# Reshaping a nanobody against a Eubacteriales metallopeptidase

The target, a metallopeptidase family protein from Eubacteriales: MVDFDQFCQIAEEINAELPASFFKELNGGVQADPNRKVHPKSVGDELVIMGEYHRDYYFGRYIVLYYGSFLQVYGNAPEEVWRRQLDHTIRHEFRHHLESLAGERDLEIEDAVRLAQYQDRYRGEF

The starting binder, a nanobody: QVQLVESGGGLVQAGGSLRLSCAASGFTFSDSSAYWYRQAPGKEREWVAAIIGGDGIMRYADSVKGRFTISRDNAKNTVYLQMNSLKPEDTAVYYCNVKWRSTAGLIRFYWGQGTQVTVSA

This is the structural model for those sequences.
């Protein structure tokens, strides 16, 4: 099982492989929170947010990764699964960043579609 | 390891004051940023105040500006939140948070356990 220190180390390794240009104007950097974040539209605590891209008046542009959310979803999985999923999450949040700089919003629409599909499935089963 | 311990919460009437404390061990506030967040039941945790870097630049959420003051005592390795003119909507668990940058550039969060503030009408 991956602990928070290992999670952070994996995230650092992934970030080190990204082009330096990805970090342009990311003044708040990539941040790791040991807590989970439950999605506001979750039924109970089942739907969690793995990562977020923020654009904030006070703190600028930054990415937050939620270890507690990964632990809930992947706690029993091998480290390789955690690494693959963390890589996917990090790259997804950086795509939000790059599109925000270019004024595009395609990934935000994609995330909304995924949420709607999840909610339809969940309602049918519980 | 880093530990943060909040204290100073309690029950207070609207218009009253409280001072929250966050004592740190395994971490030194003097050159670091420290933050106060709060979370009411059923709501997302929200940022309240920050004291940023060794220069101690202070920032506040609009909802508390003019009423709350963040401060730091480096000798005691403690950060404070002075809360004046409290309102029922300030009722929440208040959390101390620090964000520490590793040499590899990742920013790690550390949280305290929280202290309850209840403001009665």
């Amino acid at each position: 099982m991956v602990d928070f220190d290992q999670f952070c180390q994996i995230a650092e390794e992934i970030n080190a492989e990204l082009p330096a240009s990805f970090f342009k104007e990311l003044n708040g950097g990539v941040q790791a929170d040991p807590n989970r974040k439950v999605h506001p539209k979750s039924v109970g605590d089942e739907l969690v947010i793995m990562g977020e891209y923020h654009r904030d008046y006070y703190f600028g542009r930054y990415i937050v990764l939620y270890y507690g959310s990964f632990l809930q979803v992947y706690g029993n999985a091998p480290e390789e699964v955690w690494r693959r999923q963390l890589d996917h999450t990090i790259r997804h949040e950086f795509r939000h960043h790059l599109e925000s700089l270019a004024g595009e919003r395609d990934l935000e629409i994609e995330d909304a579609v995924r949420l709607a599909q999840y909610q339809d499935r969940y309602r049918g089963e519980f | 390891q880093v530990q943060l311990v909040e204290s100073g919460g309690g029950l207070v009437q609207a218009g009253g004051s409280l001072r929250l404390s966050c004592a740190a061990s395994g971490f030194t506030f003097s050159d670091s940023s420290a933050y106060w967040y709060r979370q009411a039941p059923g709501k997302e945790r929200e940022w309240v105040a920050a004291i940023i870097g060794g220069d101690g630049i202070m920032r506040y959420a609009d909802s508390v500006k003019g009423r709350f003051t963040i401060s730091r005592d480096n000798a005691k390795n403690t950060v404070y939140l002075q809360m004046n003119s409290l309102k029922p909507e300030d009722t929440a668990v208040y959390y101390c948070n620090v964000k520490w940058r590793s040499t590899a550039g990742l920013i790690r969060f550390y949280w305290g356990q929280g202290t309850q503030v209840t403001v009665s009408a």

The site spans a target helix (D5, C8, A11, E12), a strand (V30 to D33) and an aromatic pair, Y58 and F59. The binder's CDR3 loop pairs with the strand and lies against the helix, while binder Y35, W47 and A50 gather around target F59.

Numbering is sequential along each chain and follows no antibody scheme. All structures and binding outcomes here come from computation, not experiment.

## Trial 1: L106I/R108L

Problem: Does L106I/R108L cost us anything in binding?

Solution: Yes, predicted binding drops. Binder L106 nestles between the target's helix and strand, and R108 forms salt bridges with target D5 and E12. The variant cannot be placed reliably, so altered shape and lost charge are both suspects. We keep the starting design.

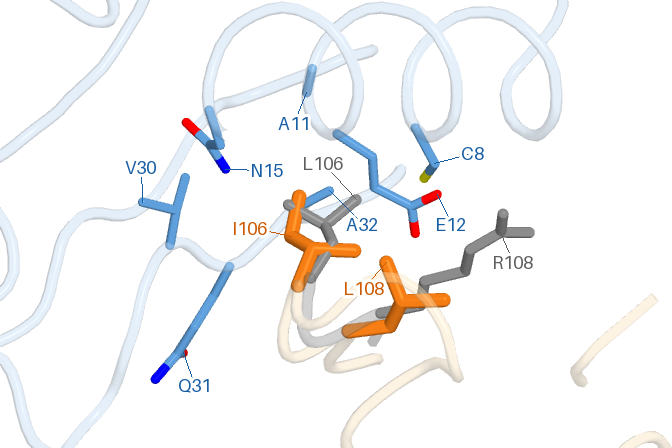
L106I/R108L near target C8, E12 and V30, with old side chains gray, new ones orange and target residues blue. Only one of the repeated predictions is pictured each time, with dashes for its possible hydrogen bonds; a bond that most other predictions lack is treated as absent in the text.

## Trial 2: I52S

Problem: Would the I52S variant be a stronger or a weaker candidate?

Solution: Stronger, by prediction. In CDR2, I52 has no lasting contact, whereas S52 rests against F126 in the target's tail. Binder Y35 and A50 also reach F126, and S33 hydrogen-bonds to the backbone of target E125. The smaller side chain probably makes room for the tail. This variant becomes the current lead.

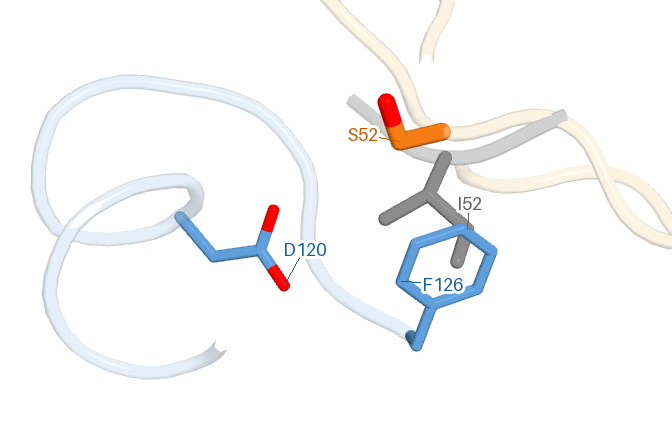
I52S near target D120 and F126, with the old binder laid onto the new pose.

## Trial 3: I57E/A104L

Problem: If the current lead acquires I57E/A104L, which way does binding move?

Solution: Downward, the prediction says. Binder I57 grazes target F126, but E57 finds no steady partner, and binder S33 and Y35 lose their tail contacts. In CDR3, L104 touches target E12 just as alanine does. A charge beside the aromatic ring may be the trouble, though neither swap is tested alone.

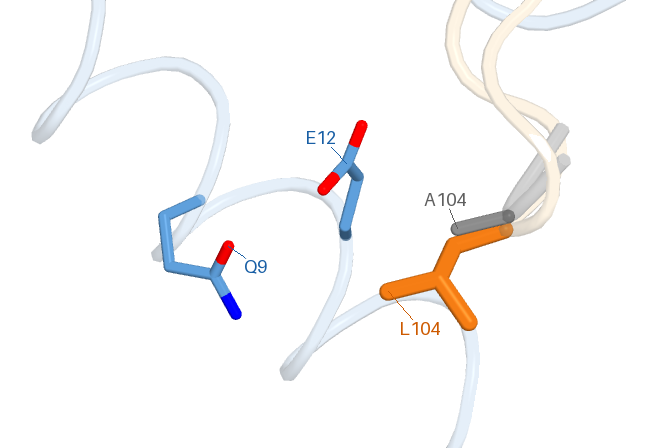
A104L beside target Q9 and E12.

## Trial 4: Y35W/L106N

Problem: Does Y35W/L106N strengthen binding?

Solution: No, predicted binding gets far weaker. In CDR1, Y35 touches target F59 and F126, where tryptophan may be too bulky. Asparagine at binder 106 brings a polar amide to a largely nonpolar patch. With no trustworthy pose for the variant, both explanations remain inferences.

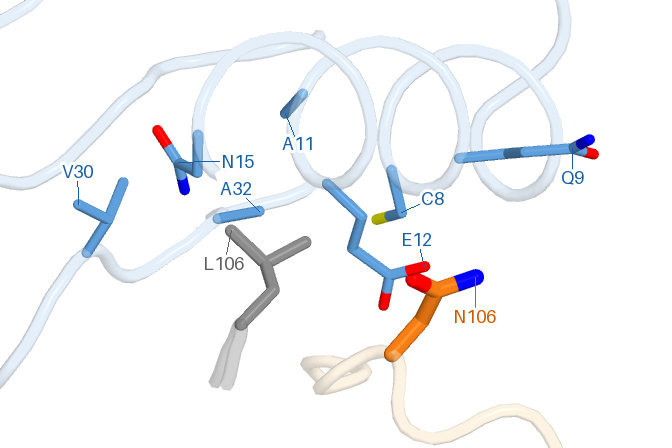
L106N laid onto the earlier pose, near target C8, A11, V30 and A32.

## Trial 5: I107E/R108P

Problem: Can the I107E/R108P variant out-bind the current lead?

Solution: No, it is predicted to fall far short. Binder I107 pairs its backbone with target V30 and A32, while R108 makes a salt bridge to target D5 and touches C8. The variant's placement is uncertain. Proline could distort the pairing, and together the swaps make the loop more negative near an acidic helix.

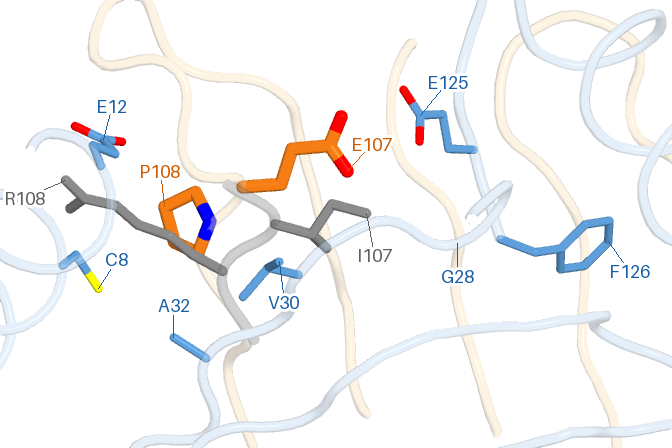
I107E/R108P laid onto the earlier pose, near target C8, E12, V30 and A32.

## Trial 6: G105N/F109W

Problem: Do we pay anything in binding for G105N/F109W?

Solution: No, there is a large predicted gain. Binder G105 only brushes target V30, whereas N105 lies against E12 and N15 on the helix and hydrogen-bonds with both. W109 keeps phenylalanine's strand contacts, reaches target V64 and adds a hydrogen bond to Q31, something an indole can offer and a phenyl ring cannot. Some tail contacts are lost, and either swap could account for the gain. Both enter the current lead.

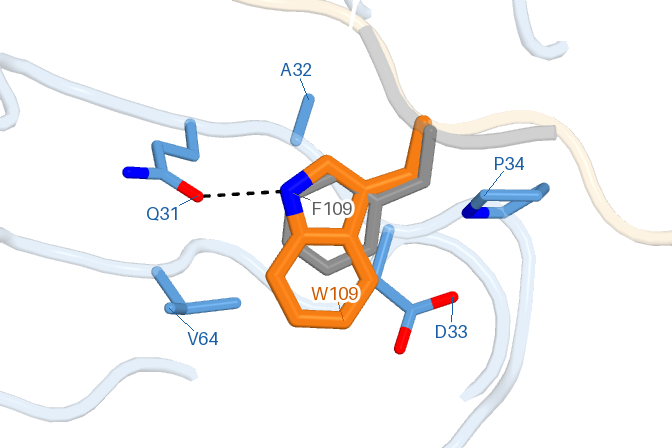
F109W beside target Q31, A32, D33 and V64.

## Trial 7: G53S/A104N

Problem: Is the G53S/A104N variant a stronger or a weaker candidate?

Solution: Stronger, as modelled. Binder G53 has no stable contact, but S53 hydrogen-bonds to the backbone of target E125, and binder S33, Y35 and A50 close around F126. Residue 104 has no steady partner before or after. The contacts point toward serine settling the tail, though the pair cannot be separated. Both carry forward.

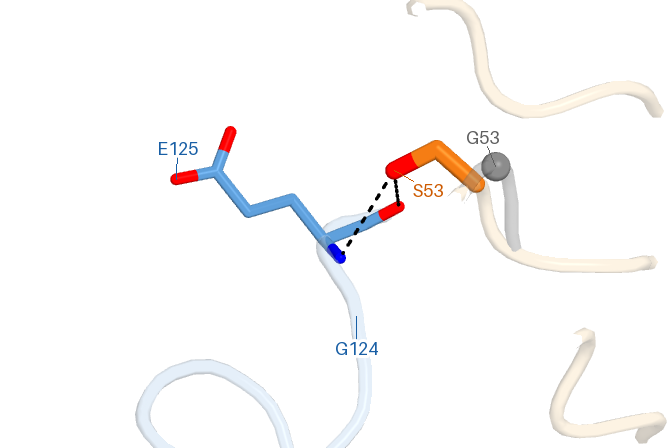
G53S near target G124 and E125, with the old binder laid onto the new pose.

## Trial 8: S33D/I107V

Problem: Suppose the current lead takes on S33D/I107V. Where does binding go?

Solution: Downward, by prediction. In CDR1, D33 loses serine's contact with target F126, and binder Y35, S52 and S53 each give up a tail contact. V107 preserves isoleucine's backbone pairing and its contact with target Q31, so suspicion falls on the aspartate.

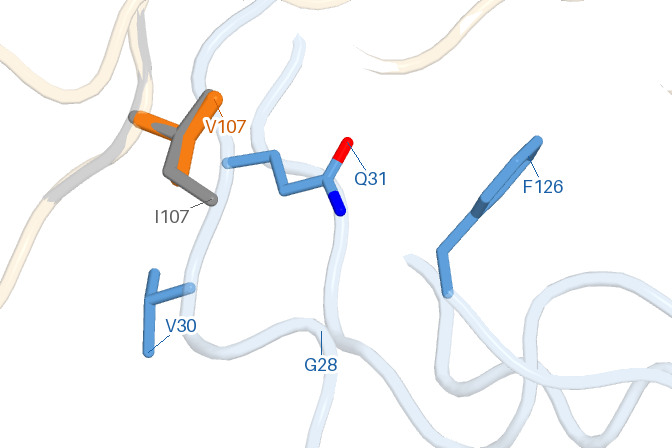
I107V near target G28, V30, Q31 and F126.

## Trial 9: S33D

Problem: Does S33D alone strengthen binding?

Solution: No, computed binding gets weaker. Binder positions 33, 35 and 50 all lose target F126, and A50 also leaves F59. A carboxylate probably sits poorly beside a nonpolar ring and the acidic target E125. This swap could explain the previous loss without any harm from valine.

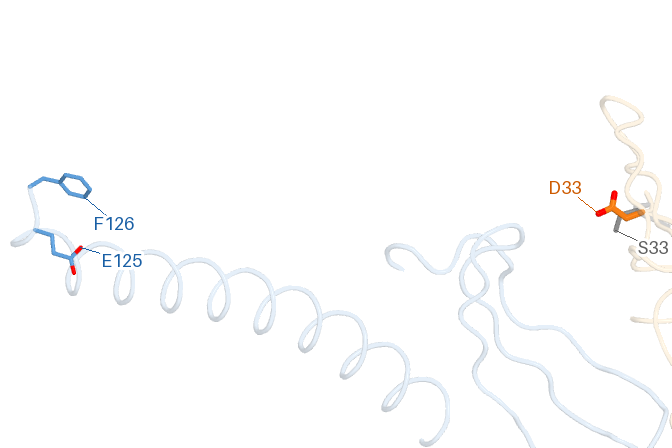
S33D beside target E125 and F126.

## Trial 10: S53L/R59Y

Problem: Can S53L/R59Y out-bind the current lead?

Solution: No, it falls short in the prediction. L53 gives up serine's hydrogen bonds to target E125. In CDR2, R59 bonds to target Q119 and the Y58 backbone while touching F126; tyrosine instead leans on target Y58 and F59. Both swaps remove links to the tail, which may be why binder S33, Y35 and A50 lose F126.

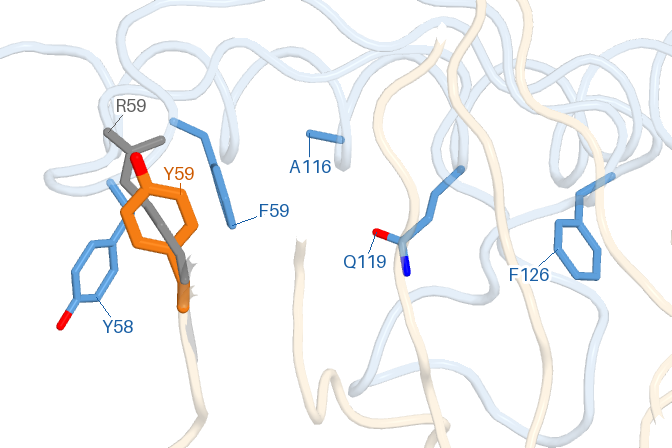
R59Y among target Y58, F59, Q119 and F126.

## Trial 11: S102L

Problem: Does S102L cost us any binding?

Solution: No cost; predicted binding holds. In CDR3, S102 hydrogen-bonds to target E12, and leucine puts no contact in its place. That bond seems dispensable, perhaps because other binder residues also engage E12. Without a gain, the current lead stays.

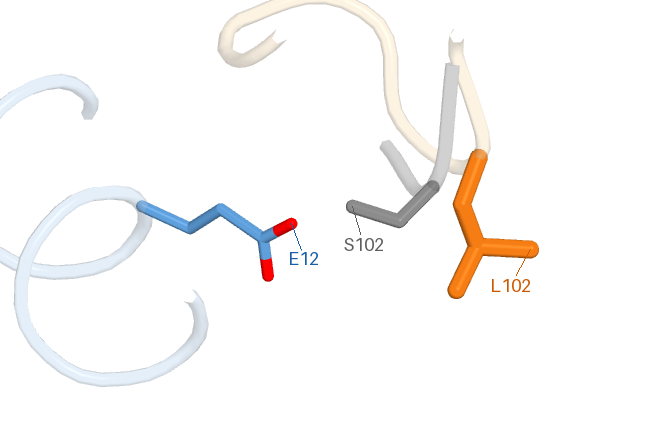
S102L beside target E12.

## Trial 12: L106N

Problem: Would L106N alone make a stronger or a weaker candidate?

Solution: Weaker, according to the computation. Binder L106 touches target C8, A11, E12 and V30 to A32. Asparagine keeps only E12 and adds a hydrogen bond to target N15, while binder N105 finds target F23 and V30. These additions apparently cannot repay the lost nonpolar packing, and some tail contacts slip too.

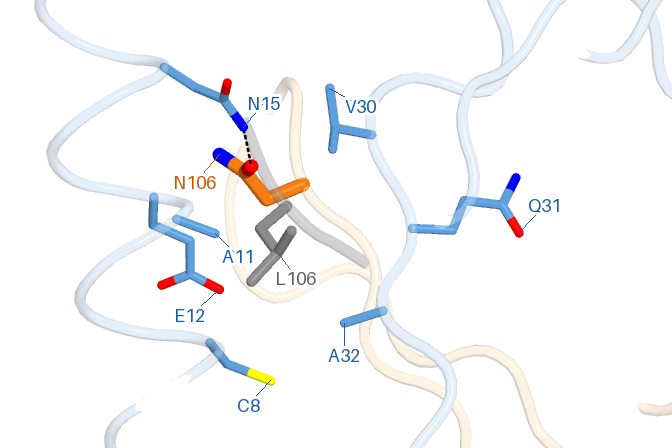
L106N among target C8, A11, E12, N15 and V30.

## Trial 13: N105L/L106S

Problem: With N105L/L106S in the current lead, which direction would binding move?

Solution: Downward, as computed. L105 loses asparagine's hydrogen bonds to the helix and merely skims target N15, A16 and V30. Of leucine's partners, S106 retains only target E12. Some tail contacts also go. The site seems to prefer a polar residue at 105 and a nonpolar one at 106, an order this pair reverses.

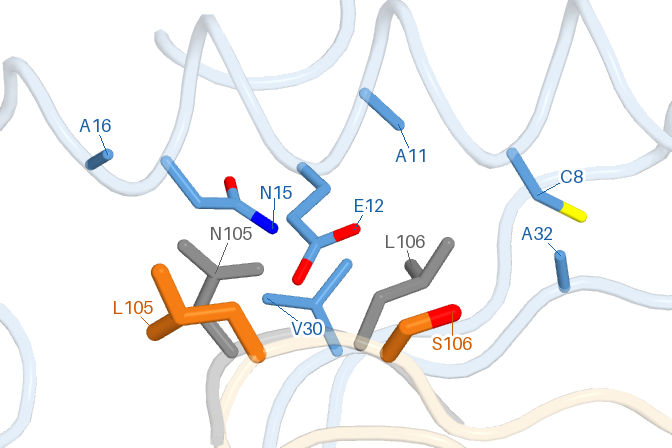
N105L/L106S near target E12, N15, A16 and V30.

## Trial 14: R59K

Problem: Does R59K strengthen binding?

Solution: No, predicted binding stays about the same. Lysine, also long and positive, keeps the bond to the target Y58 backbone and the contact with F126. The bond to target Q119 disappears, as do some tail contacts from binder S33, S52 and S53, so these seem not to be essential. The current lead keeps arginine.

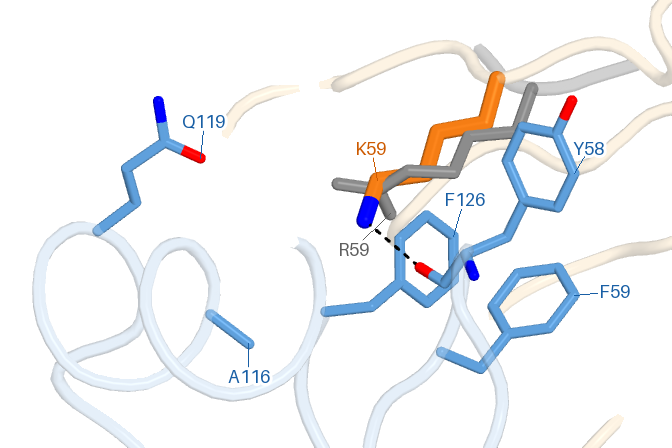
R59K near target Y58, Q119 and F126.

## Trial 15: R59K/T103K

Problem: Can the R59K/T103K variant out-bind the current lead?

Solution: No, the prediction is a tie. K59 again holds target Y58 and F126. In CDR3, K103 rests on target E12 as threonine does, without forming a salt bridge. Binder N104 gains hydrogen bonds to target E12 and N15 while S53 loses its bonds to E125, changes that may cancel. Neither swap is kept.

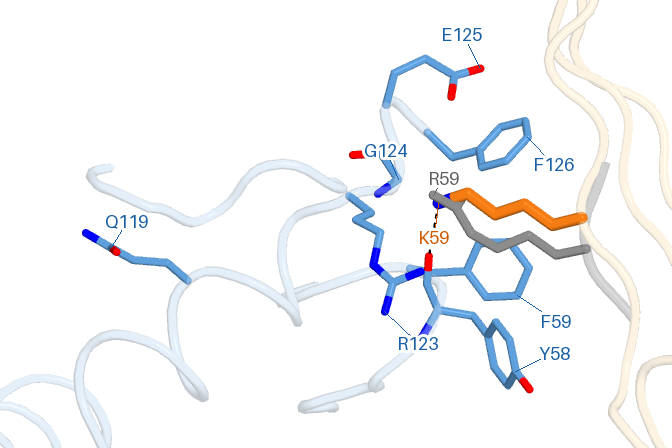
R59K near target Y58, Q119, E125 and F126.

## Trial 16: S52H/K99Y

Problem: Is there a binding cost to S52H/K99Y?

Solution: Yes, a large predicted one. H52 loses serine's contacts with target G124 and F126, and binder S33 and Y35 also let go of F126. In CDR3, K99 grazes target Q31, while tyrosine makes no lasting contact. Histidine, like the original isoleucine, may crowd out the tail, though K99Y could share the blame.

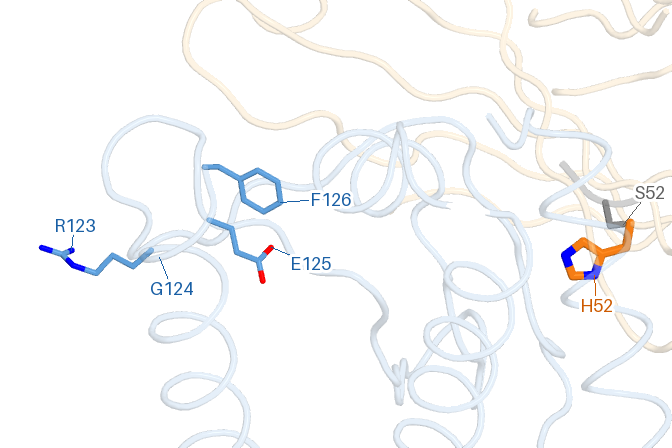
S52H beside target R123, G124, E125 and F126.

## Trial 17: S33V/R59Y

Problem: Would the S33V/R59Y variant be a stronger or a weaker candidate?

Solution: Far weaker, by prediction. The pose shifts, and neither new residue engages the target steadily. Serine's contact with target F126 is gone, along with arginine's links to Y58, Q119 and F126. Binder Y35 and A50 lose F126 too. Branched valine may crowd the ring while tyrosine fails to secure it, but their shares are unknown.

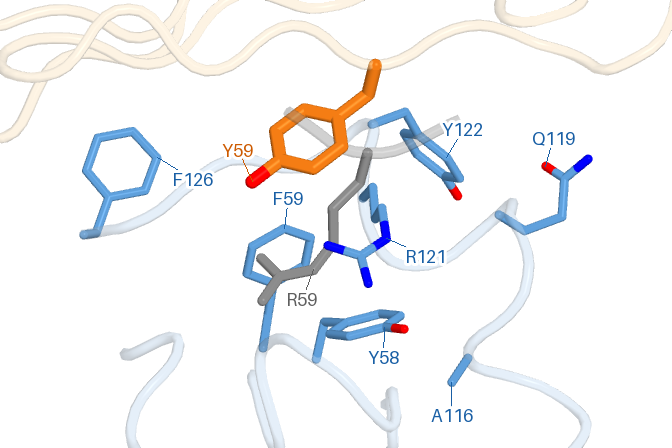
R59Y near target Y58, F59, Q119 and F126.

## What this target wants from a binder

The best design comes from trial 7 and carries I52S/G53S/A104N/G105N/F109W. It is predicted to bind far better than the start, with a confidently modelled interface.

Its sequence: QVQLVESGGGLVQAGGSLRLSCAASGFTFSDSSAYWYRQAPGKEREWVAAISSGDGIMRYADSVKGRFTISRDNAKNTVYLQMNSLKPEDTAVYYCNVKWRSTNNLIRWYWGQGTQVTVSA

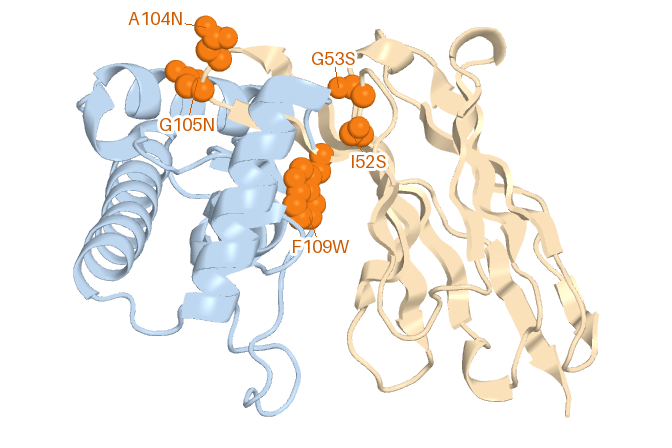
The final complex, with the target pale blue, the binder pale orange and side chains that differ from the start as orange spheres.

Along the target's helix and strand, the predictions favor a CDR3 that pairs its backbone through positions 107 and 109 and anchors itself with leucine at 106. They favor hydrogen-bonding asparagine at 105 together with tryptophan at 109. Arginine at 108 complements target D5 and E12, although it is never changed alone. Positions 102 and 103 appear more tolerant.

At the target's tail, the predictions favor room for F126: small, neutral serines at binder 33 and 52, beside Y35 and A50. Serine at 53, introduced together with N104, reaches the tail's backbone, and a long, positive arginine or lysine suits position 59.

The predictions argue against a polar residue at 106, an acid at 33 and bulk at 52. On the less certain evidence of paired swaps, they also discourage tyrosine at 59, glutamate at 57 or 107, and proline at 108.